The binder covers a cleft in its target, a protein acetyllysine N-acetyltransferase from the PVC group of bacteria, shown here possibly as a single domain. Helices and loops line this cleft with aromatic, aliphatic and polar side chains, and the 71-residue binder lays two helices against them.

Target sequence: MKTSPQDLTARLARAQRPVFLTGAGVSTESGIPDFRSPDGLYANGGGEWLFDIHAFRQDPSAFYRAARRLFDTLRQARPNPGHAAIAALSRRHGKAVSVVTQNIDVLHQQAGSPVVLPVHGTLETCTCQVCGAQMAGDGVWERVHAGEIPPRHECGGVLKPDIVFFGEALPVRVFAAAEDAIRAADLVVVAGTSLVVYPAAGLPGRRCHDCGLVIINRTPTDLDPEADLLFRDSTATVLAAAVEGLG

Starting binder: GDDDDAEEDKELLEMLQKQYISFMKRHRKEVKKIRKRGGKDAEEEIEEYGEQYSGPLSLMLQFIIALLKKQ

Predicted structure:
Amino acid sequence: MKTSPQDLTARLARAQRPVFLTGAGVSTESGIPDFRSPDGLYANGGGEWLFDIHAFRQDPSAFYRAARRLFDTLRQARPNPGHAAIAALSRRHGKAVSVVTQNIDVLHQQAGSPVVLPVHGTLETCTCQVCGAQMAGDGVWERVHAGEIPPRHECGGVLKPDIVFFGEALPVRVFAAAEDAIRAADLVVVAGTSLVVYPAAGLPGRRCHDCGLVIINRTPTDLDPEADLLFRDSTATVLAAAVEGLG
Amino acid sequence: GDDDDAEEDKELLEMLQKQYISFMKRHRKEVKKIRKRGGKDAEEEIEEYGEQYSGPLSLMLQFIIALLKKQ
């Protein structure tokens, strides 16, 4: 079915509690990266140590040395028109928006979205591994960029980004809040995710019977047949145009 | 130098892509397996399985995308 952003505008105009379920596609403007099948070189877990919690605890300096350039690259990203459009629904149009995101970046927050639920962890904060003190991620990453490896809290404990490593639990309270937001939603907009990775992929199925479903993704999802509106276009383009239509 | 950084980024990208593909194949395979068994608990089992890997998968994907942007 062919749809236009004005169709989404109409749904957003009526919605009071829209929930946006977002993935990496909202941040990149590109489709899923082209991958080759591995030849098995790391099939035995040879590269898993980078995001393994036990490896981090044994040698946090090795983690930070290997990941520093990755984090620098990710932190250079800035919100795009899609992030801004979602934030404008709360800031300019009075909607009770919740953003449930699979992303670890802080672009929704930087765009001004007041409710962001990062169900797979976040770079927004770091936690001291000894005393549990939580600190703003930006300040800690500035220290890492300047060469403090590993970054330490004043108590002497190593700081860890609040991203979820292999061997760690997902943030239970954040996920519970995401489920509550979905159940209360009058519109769910899936943006920039193919809905493959559980448990997040199961969230749209928990919406109430009369809640609308919109999917914005360059590639198909298993939920496409349930969507009231389906877009194959750029998430930033669709969202910016739809929200622009609200005035 | 810049050439050394670019080569390190290529090596890291290749490693992350291999890991991501491997874990995504495992994830899809396990979800299909649980659904094939069926039963009233299938959805809960899928969610419990996914909780172990979904965070790191999101990490790997975002870093892969960031590295590809630099290329």

Every structure and binding outcome here is computed rather than measured. Each trial makes one replacement in the binder, starting from the best design so far, and only predicted improvements carry forward.

Trial 1 puts phenylalanine in place of Gln17, a first-helix residue that rests on the target's Phe35. After this replacement, the binder is predicted to hold on more loosely than the starting design. The new ring still meets Phe35, so the contacts leave the loss unexplained.

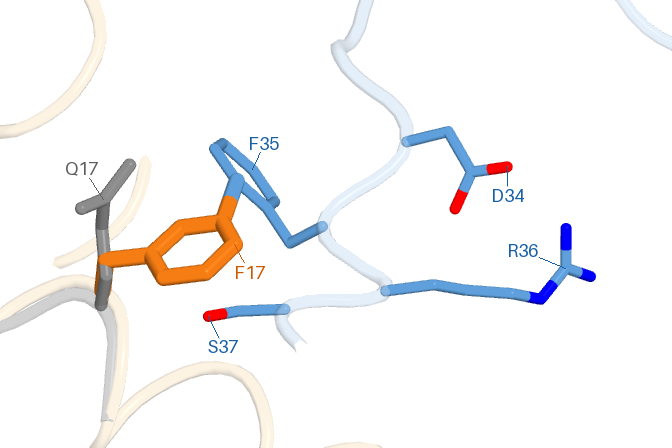
Phenylalanine (orange) in place of Gln17 (gray), with target residues Asp34, Phe35, Arg36 and Ser37 in blue. Each close-up shows one of several predicted models, with close polar atoms joined by dashes; the text goes by what most predictions agree on, which may be fewer bonds.

Trial 2 puts valine in place of Glu43, which grazes the target's Tyr198 from the second helix. If this is applied, binding is expected to go down. Valine finds no lasting target contact, and its branched side chain may support the helix less well than glutamate.

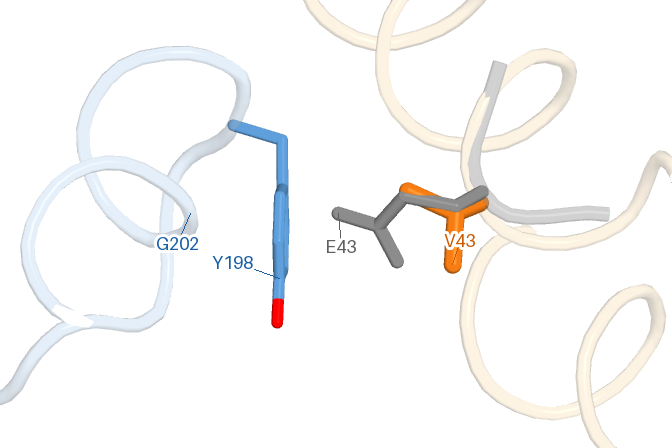
Valine in place of Glu43, with target residues Tyr198 and Gly202.

Trial 3 puts alanine in place of Ser54, a second-helix residue lying against the target's His120. With alanine, the modelled binder holds the target more firmly, and the replacement is kept. Ala54 retains His120 and adds the target's Leu170. A methyl group probably suits that nonpolar neighbor better than a hydroxyl does, and alanine also favors helices.

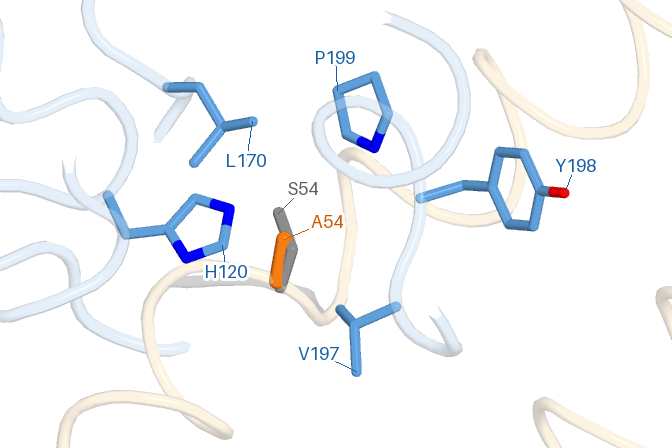
Alanine in place of Ser54, with target residues including His120 and Leu170.

Trial 4 puts phenylalanine in place of Leu59, which meets the target's Phe51 and Ile163 from the second helix. Here predicted binding is essentially unaffected, so leucine stays. The ring keeps both partners and touches the target's Ile104, while the binder's Pro56 loses the target's Val164. This hydrophobic site seems to accept either side chain.

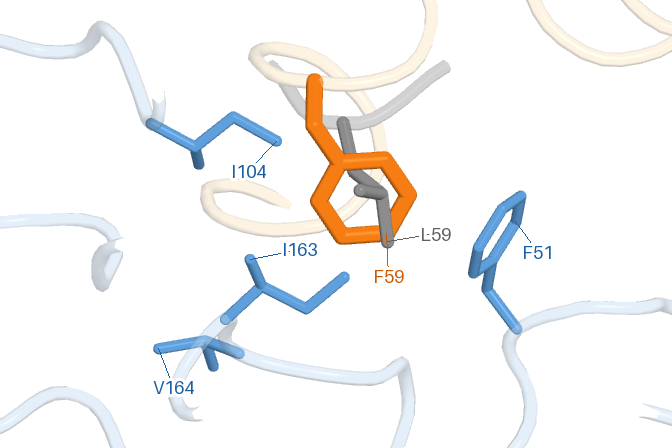
Phenylalanine in place of Leu59, with target residues including Phe51, Ile104 and Ile163.

Trial 5 puts leucine in place of Gly55, where the second helix skims the target's His120, Val164 and Leu170. Against the best design so far, the computed result is far worse. Leucine only brushes the target's Phe166, the binder's Pro56 loses Val164, and its Gln62 loses a hydrogen bond to the backbone of the target's Asp105. Probably the leucine cannot fit without displacing the helix.

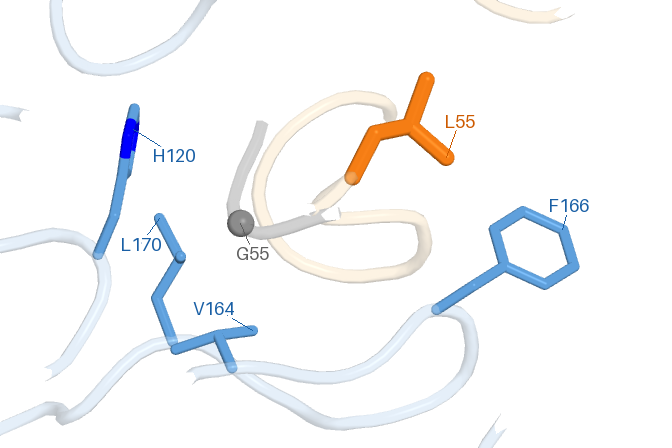
Leucine in place of Gly55, with target residues His120, Val164, Phe166 and Leu170.

Trial 6 puts methionine in place of Gly50, a second-helix residue in faint contact with the target's Tyr198 and Pro199. If methionine is introduced, binding is predicted to weaken greatly. It lies on the target's Val197 and Tyr198, but the binder's Met24 loses Val196 and Val197 in that loop, and its His27 loses a hydrogen bond to Val196. The added bulk seems to crowd the loop away from the first helix.

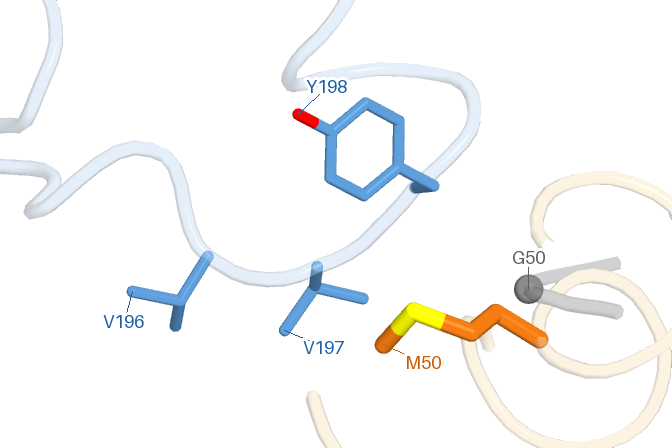
Methionine in place of Gly50, with target residues Val196, Val197 and Tyr198.

Trial 7 puts arginine in place of Ser58, which hydrogen-bonds from the second helix to the target's His120 and Gln102 backbone. Afterward, the modelled binder holds on more loosely than the best design so far. Arginine bonds to Gln102 and touches the target's Asn103 and His120, but the His120 hydrogen bond disappears, as does the bond from the binder's Gln62 to the target's Asp105 backbone. It may be too long for this polar site.

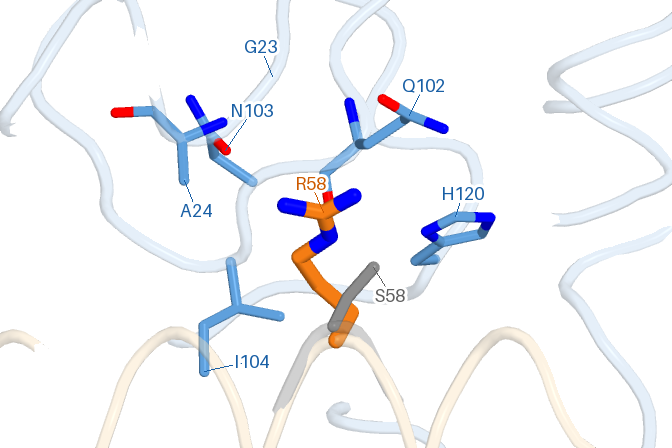
Arginine in place of Ser58, with target residues including Gln102, Asn103 and His120.

Trial 8 puts phenylalanine in place of Leu16, which just reaches the target's Phe51 from the first helix. If this is applied, binding is expected to stay roughly flat, so leucine remains. The ring settles against the target's Phe51 and Leu70, while the binder's Met60 gives up Phe51. Such gains and losses may cancel.

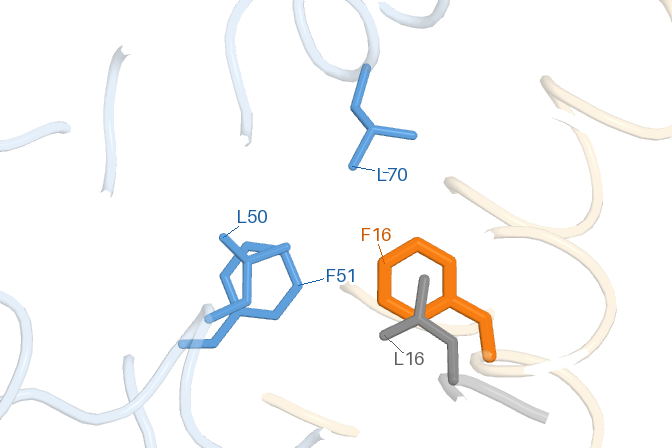
Phenylalanine in place of Leu16, with target residues Leu50, Phe51 and Leu70.

Trial 9 puts leucine in place of Ser58, the hydrogen-bond partner of the target's Gln102 and His120. With leucine, the binder is predicted to hold the target less firmly. It touches both residues and the target's Val197 but forms neither bond, and the binder's Ala54 loses the target's Leu170. Together with the arginine result, this suggests a site suited to a small hydroxyl-bearing residue.

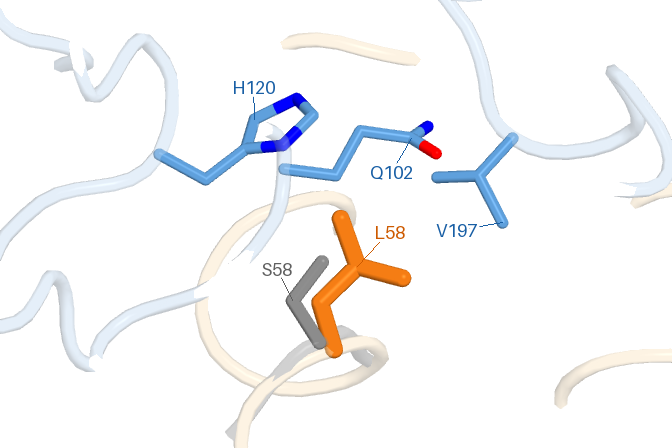
Leucine in place of Ser58, with target residues Gln102, His120 and Val197.

Trial 10 puts arginine in place of Gln17, beside the target's Phe35. In this case, computed binding hardly changes, and glutamine stays. Arginine keeps the Phe35 contact, although the binder's Asp5 and Glu8 each lose a polar link to the target's Arg69. Given phenylalanine's result, position 17 may prefer a flexible polar side chain.

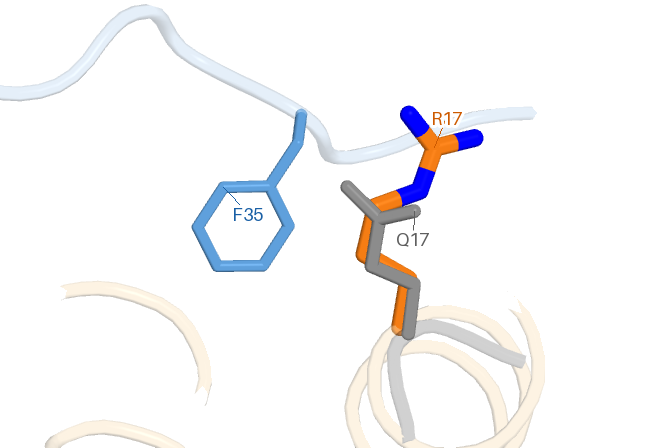
Arginine in place of Gln17, with target residue Phe35.

Trial 11 puts arginine in place of His27, a first-helix residue that lies along the target's Val196, Val197 and Tyr198 and hydrogen-bonds to the backbones of Val196 and Tyr198. Compared with the best design so far, the prediction is worse. Arginine keeps only the Val196 interactions, and the binder's Met24 loses Val196 and Val197. A long, charged side chain probably sits poorly on this largely nonpolar loop.

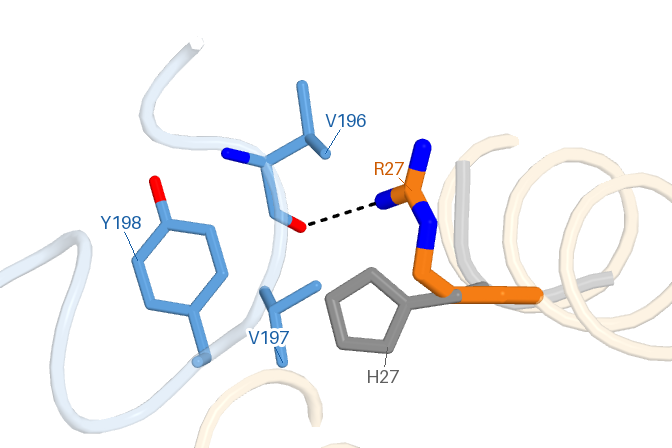
Arginine in place of His27, with target residues Val196, Val197 and Tyr198.

Trial 12 puts leucine in place of Gln19, a first-helix residue that now touches the target's Tyr42. If leucine is introduced, binding is predicted to improve, and it is carried forward alongside Ala54. Leu19 rests instead on the target's Gly47, Glu48 and Phe51, while the binder's Met15 and Phe23 pick up Gly47 and Glu48, respectively. A nonpolar side chain likely seats the first helix better against this target helix.

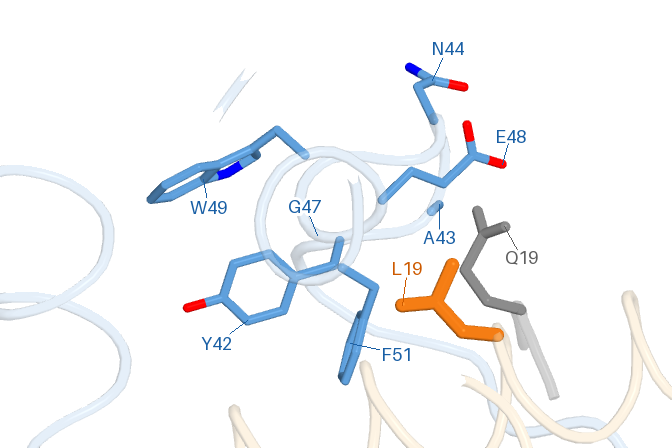
Leucine in place of Gln19, with target residues including Tyr42, Gly47, Glu48 and Phe51.

Trial 13 puts methionine in place of His27, which still bonds to the target's backbone at Val196 and Tyr198. After the replacement, the modelled binder holds on about as tightly as the best design so far, and histidine stays. Methionine makes neither bond but lies against the target's Val197, which arginine lost. That nonpolar contact, or the absence of a charge, may matter more than the hydrogen bonds.

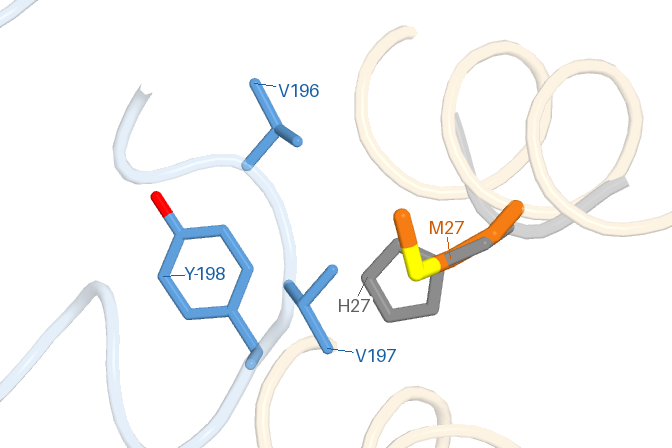
Methionine in place of His27, with target residues Val196, Val197 and Tyr198.

Trial 14 puts lysine in place of Glu51, which leans on the target's Leu170 and Pro199 from the second helix. If this charge reversal is applied, binding is expected to stay about level, so glutamate remains. Lysine keeps both partners, suggesting that the side chain's hydrocarbon stem matters more here than its charged tip.

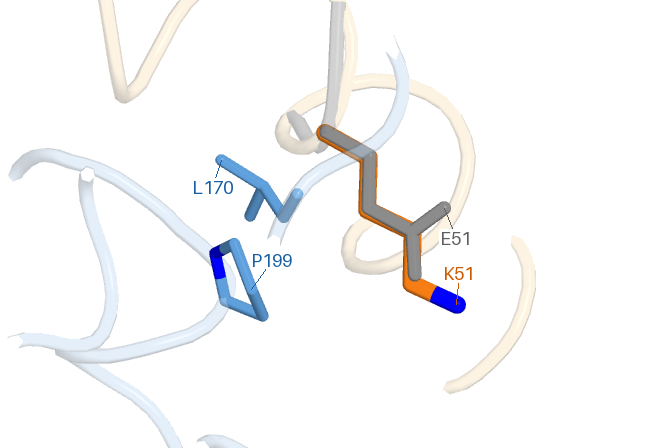
Lysine in place of Glu51, with target residues Leu170 and Pro199.

Trial 15 puts leucine in place of Phe63, a second-helix residue nestled among the target's Phe51, Leu70, Phe71 and Leu74. With leucine, the binder is predicted to hold about as firmly, and phenylalanine stays. Only the Phe71 contact is lost, so this hydrophobic patch apparently does not require a ring.

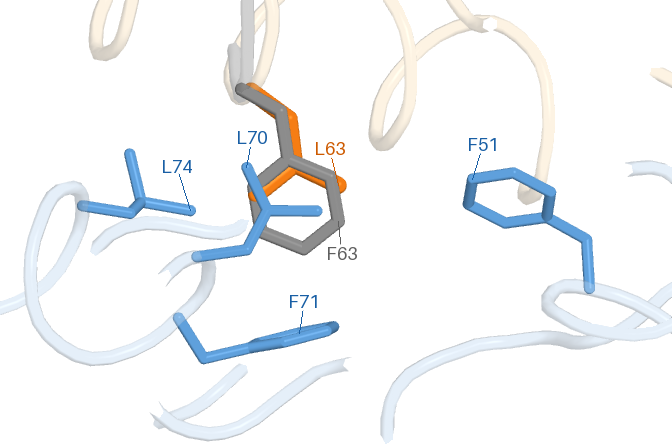
Leucine in place of Phe63, with target residues Phe51, Leu70, Phe71 and Leu74.

Trial 16 puts serine in place of Gly50, at the edge of the target's Tyr198 and Pro199. Here predicted binding is largely unaffected, and glycine remains. Serine touches Tyr198 and bonds to its backbone, while the binder's His27 loses its bonds to that loop and its Met24 loses the target's Val197. Methionine at position 50 causes similar losses, so serine's smaller size or its new bond probably explains the difference.

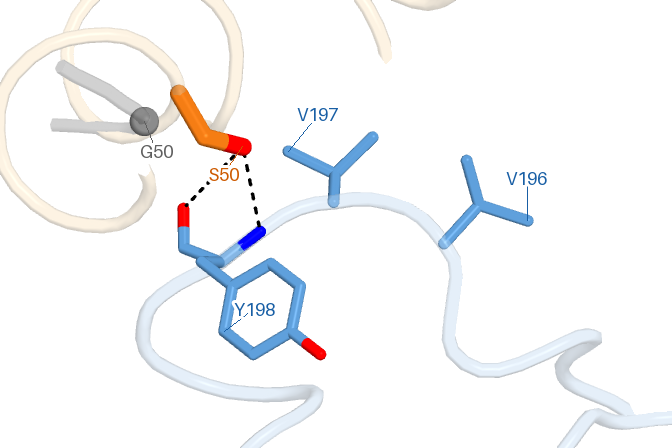
Serine in place of Gly50, with target residues Val196, Val197 and Tyr198.

The best design overall comes from trial 12, with alanine in place of Ser54 and leucine in place of Gln19. It is predicted to bind far better than the starting design, and its interface is modelled with confidence.

Final binder: GDDDDAEEDKELLEMLQKLYISFMKRHRKEVKKIRKRGGKDAEEEIEEYGEQYAGPLSLMLQFIIALLKKQ

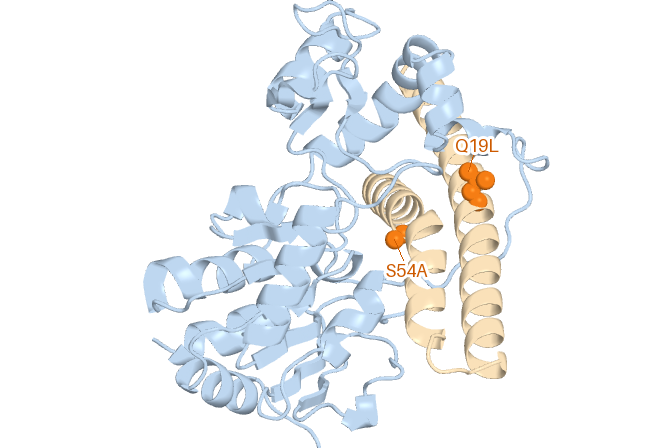
The final complex, with the target in pale blue, the binder in pale orange, and the binder's Leu19 and Ala54 as orange spheres.

Against this target, the predictions favor small side chains where the binder's second helix passes the target's His120, Leu170 and Tyr198. That means glycine or serine at 50, alanine at 54, glycine at 55, and serine at 58 to bond with the target's Gln102 and His120. The binder's Gln62 extends this polar network in the model, though no trial tests it.

Around the target's Phe51, the predictions favor hydrophobic side chains: leucine at binder position 19, and either leucine or phenylalanine at 16, 59 and 63. Position 27 takes histidine or methionine against the target's Val197, position 17 takes glutamine or arginine, and position 51 accepts either charge. The choices to avoid are phenylalanine at 17, arginine at 27, valine at 43, large residues at 58 and, above all, bulky side chains at 50 and 55, which bring the largest predicted losses.